The binder covered a patch of acylphosphatase from Ditrysia where a strand runs into a loop and then into the start of a helix. This surface offered aromatic rings, positively charged side chains and exposed backbone groups, and the binder, a minibinder of 94 residues, lay across it with its first two helices. All structures and binding outcomes described here were computed, and no affinity measurements support them.

Target sequence: MNSLLIITTVTSCLRLSSFSAATTVPMALRSVDFEVFGRVQGVFFRKYTKDQAEKLALKGWCRNTSKGTVEGQMQGPSDKVETMMNWLKTTGSPSSQIDKANFKNDKEISEYTFSNFDIRRDN

Starting binder sequence: QNIENMSPEEAYKFIKKRKEDFKKFIEVMKKEVKKHGKEEVKEIIKTTRNMRKRIEKEIKYFEKNGLKGLEKIPKELEKIEKEANKYFLKVQNQ

A model of the two together, with the target as the first chain:
Amino acid sequence: MNSLLIITTVTSCLRLSSFSAATTVPMALRSVDFEVFGRVQGVFFRKYTKDQAEKLALKGWCRNTSKGTVEGQMQGPSDKVETMMNWLKTTGSPSSQIDKANFKNDKEISEYTFSNFDIRRDN
Amino acid sequence: QNIENMSPEEAYKFIKKRKEDFKKFIEVMKKEVKKHGKEEVKEIIKTTRNMRKRIEKEIKYFEKNGLKGLEKIPKELEKIEKEANKYFLKVQNQ
Repeated sequence: MNSLLIITTVTSCLRLSSFSAATTVPMALRSVDFEVFGRVQGVFFRKYTKDQAEKLALKGWCRNTSKGTVEGQMQGPSDKVETMMNWLKTTGSPSSQIDKANFKNDKEISEYTFSNFDIRRDN
Repeated sequence: QNIENMSPEEAYKFIKKRKEDFKKFIEVMKKEVKKHGKEEVKEIIKTTRNMRKRIEKEIKYFEKNGLKGLEKIPKELEKIEKEANKYFLKVQNQ
């Protein structure tokens, strides 16, 4: 019985499903670039972003930009990337005021290109 | 912001809230620096200044449109910012 032909929405969030006990489909790795607008500098946004990414086992980086935003890149399982995207849109650091978050280069990847999540030097 | 159509009462409430938000931001940032260390201090100082300057611009707009009673607030904010920056710079030098 071919398990690779049956994929459900629930399975795509956690894993593909069903039947043979030995059949498991790994979560696809995803890479997303982000830029967050608002009062996001001088509010520990990058520190909280790093902490949240580490909690979700995401790899990548973030930094302040000269135009007053926080930008970065994140990689990991699609469900964890989705959780982080929602966090960047709605939560951020306690003193942040998020106007919007833009996401670009949202794609499936075959392997990580970062080993951790770092705060980079300002752009 | 959408300050152009505010009544005088709305404008006073708006500036009062801006002032309270400014004070609260400073209180929270003092706690955050104790918790997370000094790496954000330069940006906190810059953000604090930008918040004050925005409030002053909003006050100038209201004064040009005839509102009175806000004249002392800019100096009050400058004093609050100066004291806050003494703290942040002290931590940065530790």

In the starting model, the binder's first helix set F25 against target R39, V43 and S95, while binder M29, E32, V33 and H36 gathered around target F44. From the second helix, binder E40, I44, T47 and M51 met the target between R39 and R46.

## Design 1: M29L

With M29L, predicted affinity was about the same as at the start. The binder's methionine had rested on target V43 and F44; leucine kept F44 and exchanged V43 for S95. Binder V28 also reached target P94, and binder E40 gained a hydrogen bond to the target's F44 backbone. These adjustments brought no net benefit, and methionine stayed.

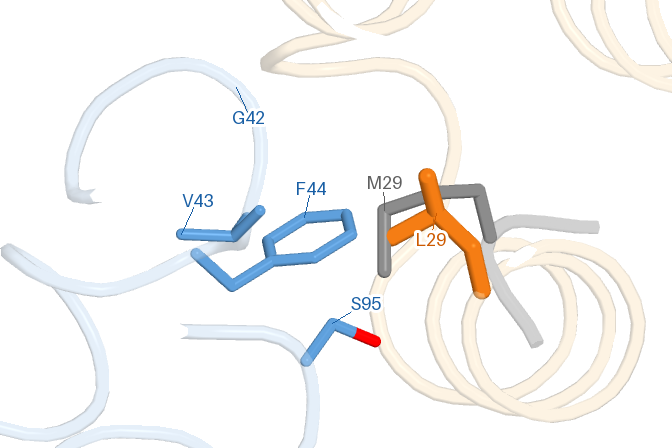
M29L near target V43, F44 and S95, with the old side chain in gray, the new one in orange and target residues in blue. These views use one predicted model apiece and draw its polar contacts as dashes; the discussion ignores those that don't recur across predictions.

## Design 2: H36Y

The H36Y design was predicted to bind much more weakly. Histidine had lain against target F44, K47 and Y48, hydrogen bonding to the last. With tyrosine, no reliable binding arrangement emerged. Its longer ring system may have been unable to fit the same space and preserve that bond.

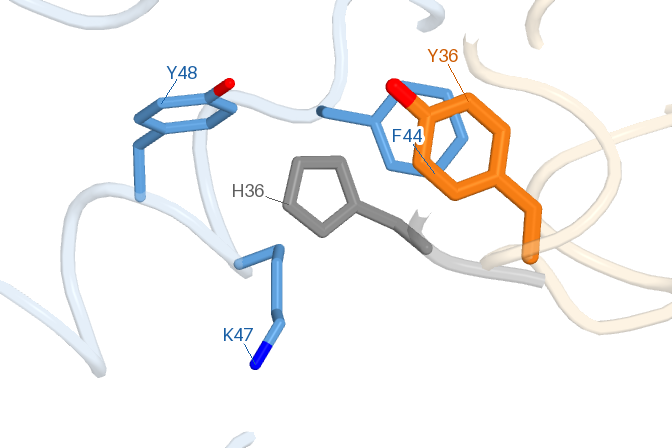
H36Y laid onto the earlier design's pose, beside target F44, K47 and Y48.

## Design 3: E32V

E32V lowered predicted affinity sharply. The glutamate had contacted target F44 and Y48 and formed a hydrogen bond with Y48, whereas the valine variant could not be placed with confidence. Valine is short and branches next to the backbone, so it probably lacked the reach and suited the helix less well.

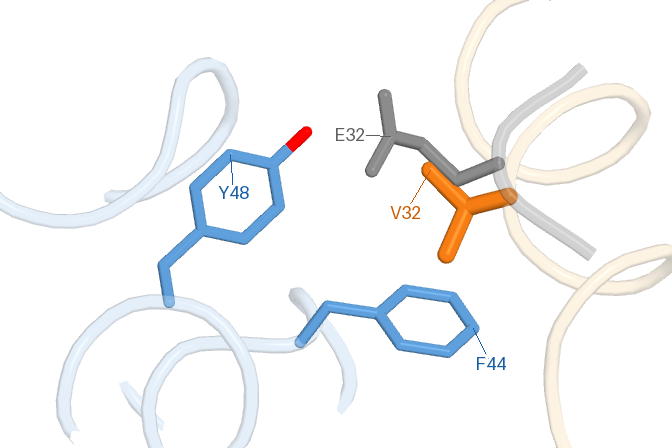
E32V overlaid on the earlier design's pose, with target F44 and Y48.

## Design 4: E40Y

Predicted binding was far weaker with E40Y. Glutamate had formed a salt bridge with target R46, hydrogen bonded to the G42 backbone and leaned on F44. The variant's position on the target was uncertain, but a bulky, neutral ring would be a poor replacement for a carboxylate in this polar niche.

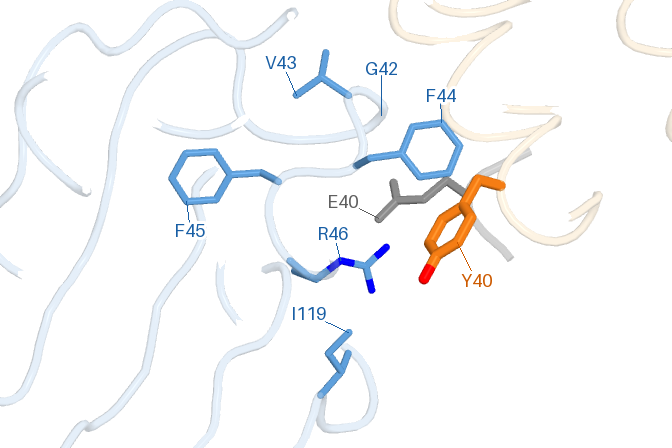
E40Y among target G42, V43, F44, F45 and R46.

## Design 5: E32M

E32M left predicted affinity essentially unchanged. Methionine kept the glutamate's contacts with target F44 and Y48 and added P94, but lost the hydrogen bond to Y48. That bond was evidently dispensable when a long, flexible side chain could cover the rings. With no advantage shown, the substitution was not kept.

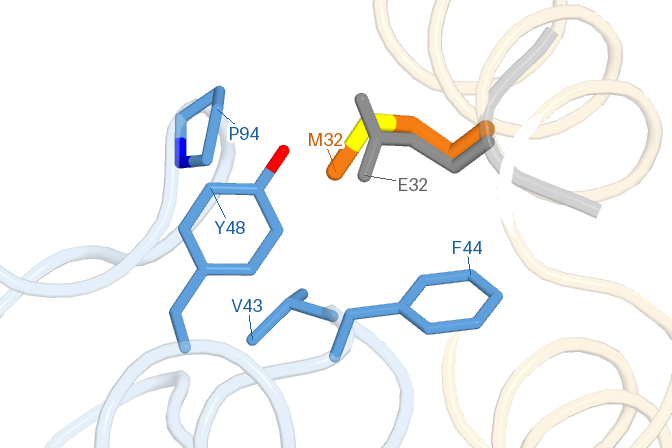
E32M with target V43, F44, Y48 and P94.

## Design 6: H36M

Much weaker binding was predicted for H36M. No dependable model of the complex remained to show what replaced histidine's contacts with target F44, K47 and Y48. Since tyrosine had fared similarly, the site seemed to need histidine's combination of a compact ring and hydrogen-bonding nitrogens.

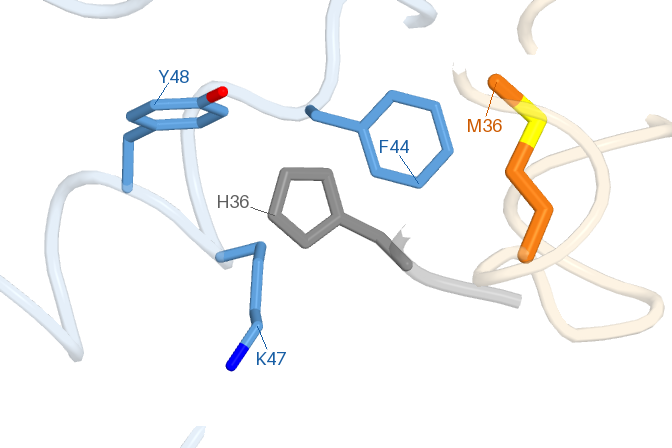
H36M superimposed on the earlier design's pose, near target F44, K47 and Y48.

## Design 7: E43S

The E43S design was predicted to bind more weakly. The binder's glutamate had sat close to another negative charge, target D122, while serine only grazed target G42 and N64. Removing a like-charge pair would ordinarily be expected to help, so the contacts did not explain this loss.

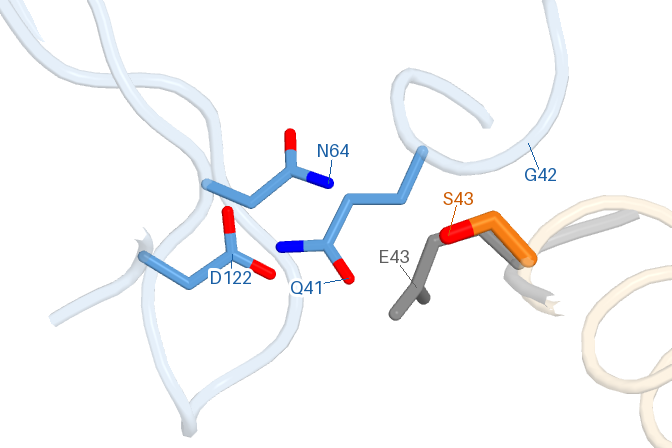
E43S with target Q41, G42, N64 and D122.

## Design 8: E32K

With E32K, predicted affinity fell a long way. In place of glutamate's packing on target F44 and Y48, there was no trustworthy pose at all. Lysine is long and unbranched like the tolerated methionine, which suggested that its positive charge was unwelcome on a surface already carrying R46 and K47.

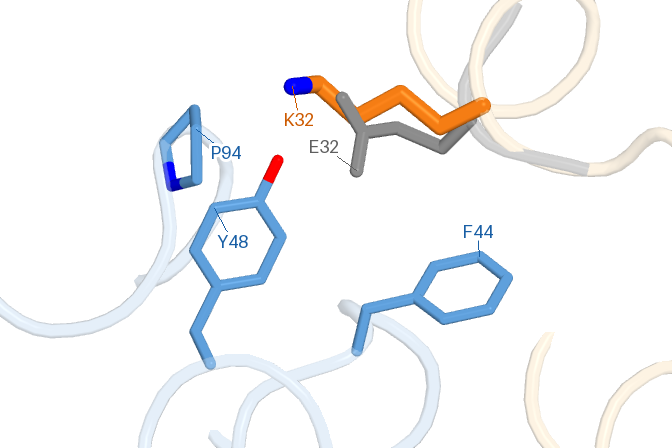
E32K laid onto the earlier design's pose, beside target F44, Y48 and P94.

## Design 9: G37L

G37L was predicted to weaken binding greatly. The glycine, in the loop between the binder's first two helices, had only brushed target F44, and the leucine variant found no convincing placement. So slight a contact could hardly account for the result. Glycine permits backbone angles that other residues resist, and the turn may have depended on them.

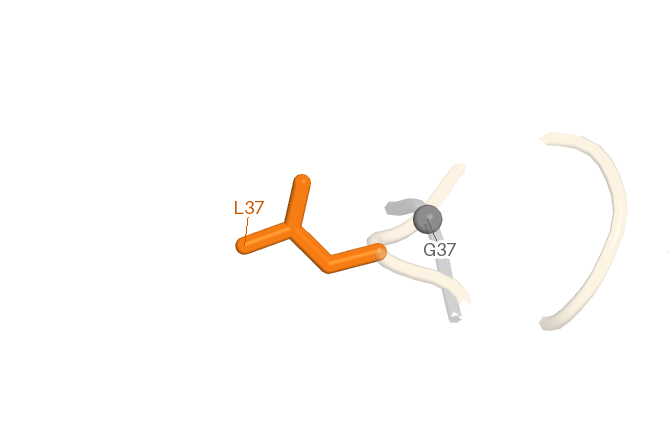
G37L, with no target residue close enough to be drawn.

## Design 10: F25S

A large drop in predicted affinity followed F25S. Phenylalanine had spanned target R39, V43 and S95; with serine, the binding geometry became unreliable. A small polar side chain probably could not replace the broad nonpolar face that the ring presented to the valine and the arginine's stem.

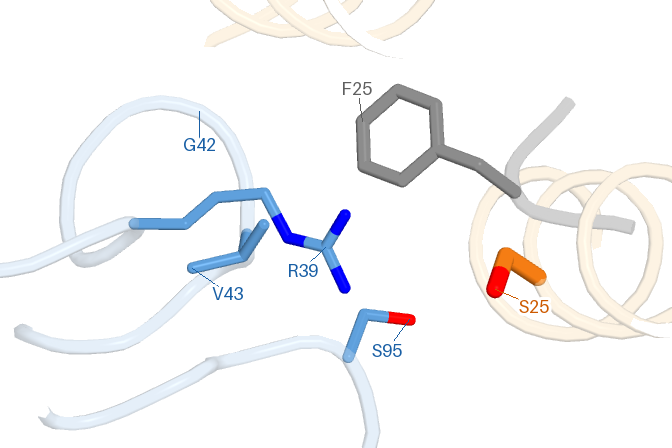
F25S near target R39, G42, V43 and S95.

## Design 11: T47N

The T47N design was predicted to bind more tightly and became the best design so far. Threonine had touched target R39 and hydrogen bonded to the Q41 backbone. Asparagine bonded to the backbone of both Q41 and G42, although it and binder M51 lost contact with R39. Binder E40 now also lay against target G42, and binder E43 against Q41 and G42. An amide can both donate and accept hydrogen bonds, which likely suited the loop's exposed backbone.

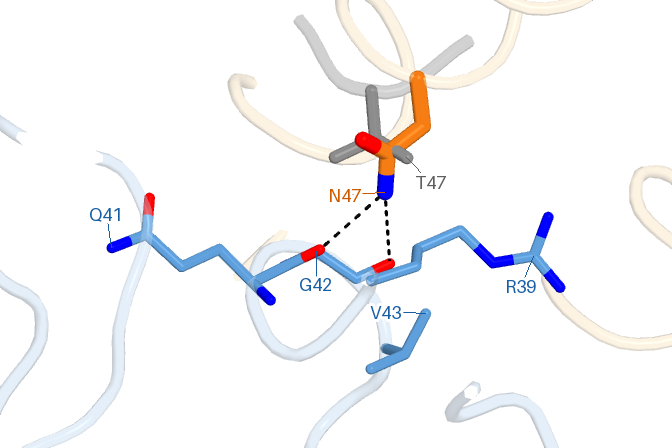
T47N with target R39, Q41, G42 and V43.

## Design 12: F25Y

Added to the T47N design, F25Y gave far lower predicted affinity. Phenylalanine had been resting on target R39 and V43, and the tyrosine variant had no well-defined pose. The extra hydroxyl may have crowded the site or been buried without a partner. Together with serine, this pointed to a need for a nonpolar side chain of the right size.

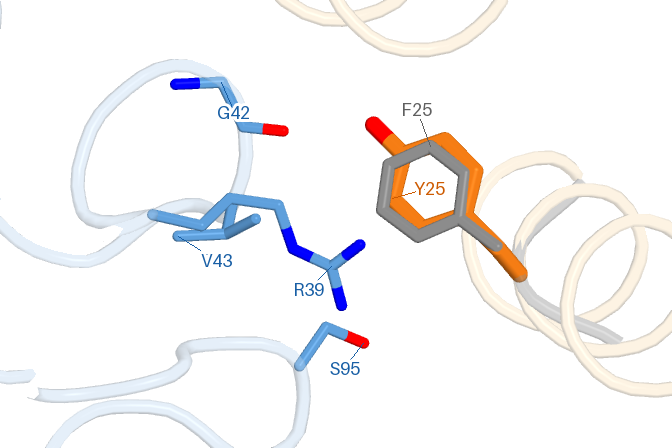
F25Y overlaid on the earlier design's pose, near target R39, G42, V43 and S95.

## Design 13: E43G

E43G raised predicted affinity greatly and was carried forward with T47N as the best design so far. Glutamate had pressed against target Q41 and G42, whereas glycine scarcely met G42. Binder E40 gained a hydrogen bond to the target's F44 backbone, and binder I44 lost contact with target G42.

Removing the side chain may have let the helix settle better against the target loop. Charge removal alone was an unlikely cause, because serine had lowered predicted affinity, albeit before T47N was present. Nor was the new hydrogen bond a full explanation, since it had also appeared with M29L to no benefit.

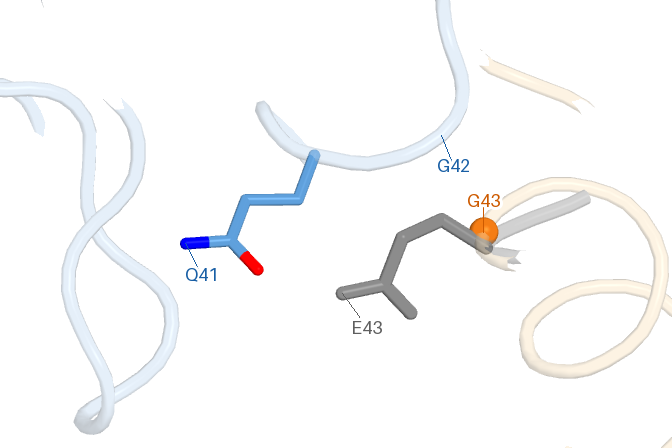
E43G beside target Q41 and G42.

## Design 14: E32I

Against the new best design so far, E32I was predicted to bind far more weakly. Glutamate's contacts with target F44 and Y48 gave way to an uncertain pose. Isoleucine is hydrophobic like methionine but branches next to the backbone like valine, so shape appeared to matter more here than hydrophobicity.

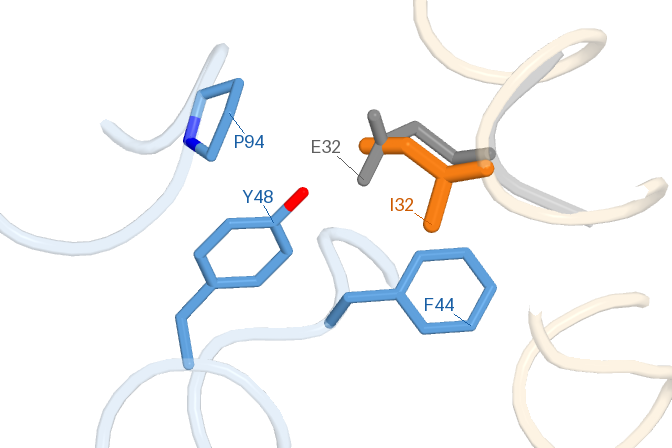
E32I with target F44, Y48 and P94.

## Design 15: M29N

M29N made no appreciable difference to predicted affinity and was not retained. Methionine's packing on target F44 was replaced by a hydrogen bond from asparagine to target S95. Binder M51 regained target R39, while binder I44 lost target F44. Having accepted both leucine and asparagine, this position appeared permissive.

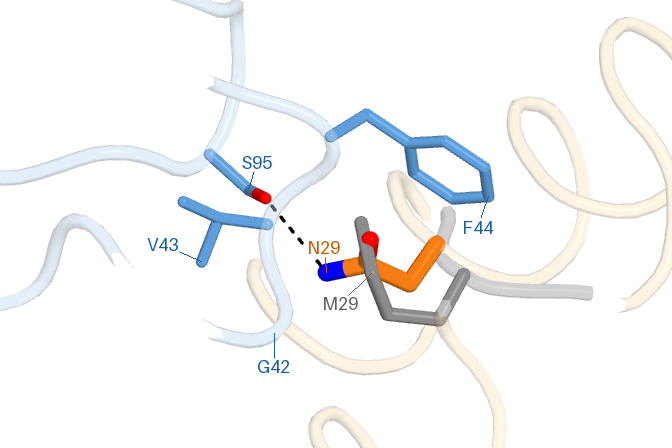
M29N near target G42, V43, F44 and S95.

## Design 16: E40D

The E40D design was predicted to bind about as tightly as the best design so far, which kept its glutamate. Aspartate preserved the salt bridge with target R46 and the packing on G42 and F44. Its backbone hydrogen bonds went to target V43 and F44 instead of G42 and F44, and binder I44 regained target G42. The carboxylate seemed to matter more than the length of its tether.

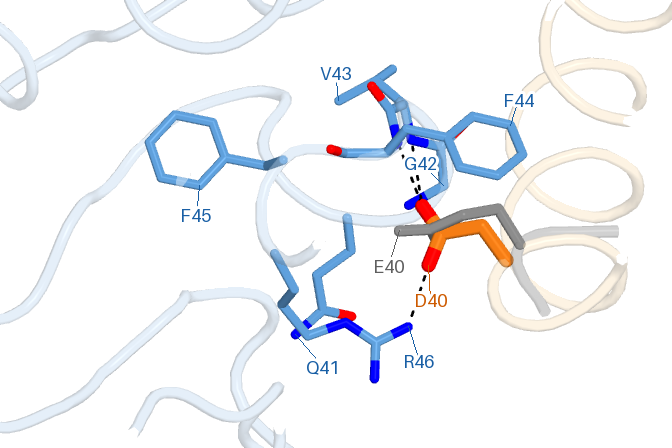
E40D with target G42, V43, F44 and R46.

## Design 17: E40I

Predicted affinity was much lower with E40I. The variant could not be positioned reliably, and isoleucine had no means of reproducing glutamate's salt bridge to target R46 or its hydrogen bonds to the G42 and F44 backbone. Like tyrosine, it probably left these polar groups without a suitable partner.

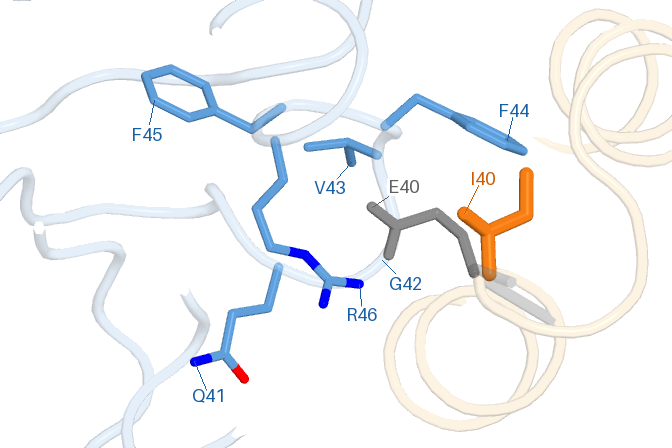
E40I laid onto the earlier design's pose, among target G42, V43, F44 and R46.

## What the target asked of a binder

The best design overall was T47N+E43G. It had a confidently modelled interface and was predicted to bind much more tightly than the starting design.

Final binder sequence: QNIENMSPEEAYKFIKKRKEDFKKFIEVMKKEVKKHGKEEVKGIIKNTRNMRKRIEKEIKYFEKNGLKGLEKIPKELEKIEKEANKYFLKVQNQ

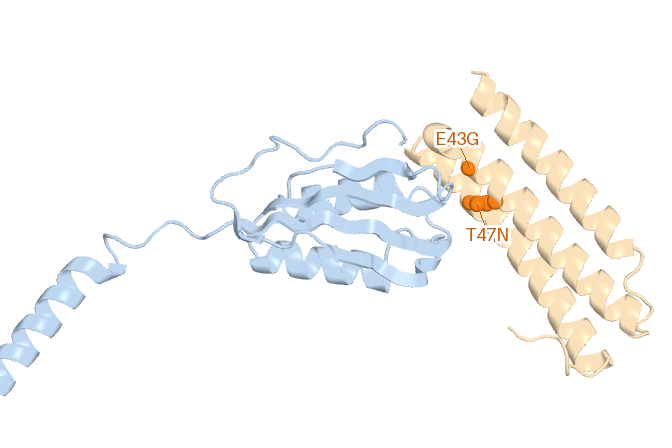
The whole final complex, with the target in pale blue, the binder in pale orange and the side chains that differ from the start as orange spheres.

The predictions favored a binder that surrounded target F44 and supplied polar partners to the neighboring loop backbone. On the second helix, that meant a carboxylate at position 40, either glutamate or aspartate, to engage target R46 and the backbone. It also meant asparagine at 47 for the backbone of target Q41 and G42 and, alongside that asparagine, glycine at 43.

On the first helix, the predictions favored phenylalanine at 25 against target R39 and V43, histidine at 36 against F44, K47 and Y48, and a long, flexible glutamate or methionine at 32 across F44 and Y48. Binder position 29 tolerated variety. Binder V33 and I44 also rested on target F44 but were never varied.

The choices to avoid, by these predictions, were serine or tyrosine at binder position 25, early branching or positive charge at 32, tyrosine or methionine at 36, leucine in place of the loop glycine at 37, and bulky uncharged residues at 40. Serine at 43 was also unfavorable in the starting design, the only setting in which it was tried.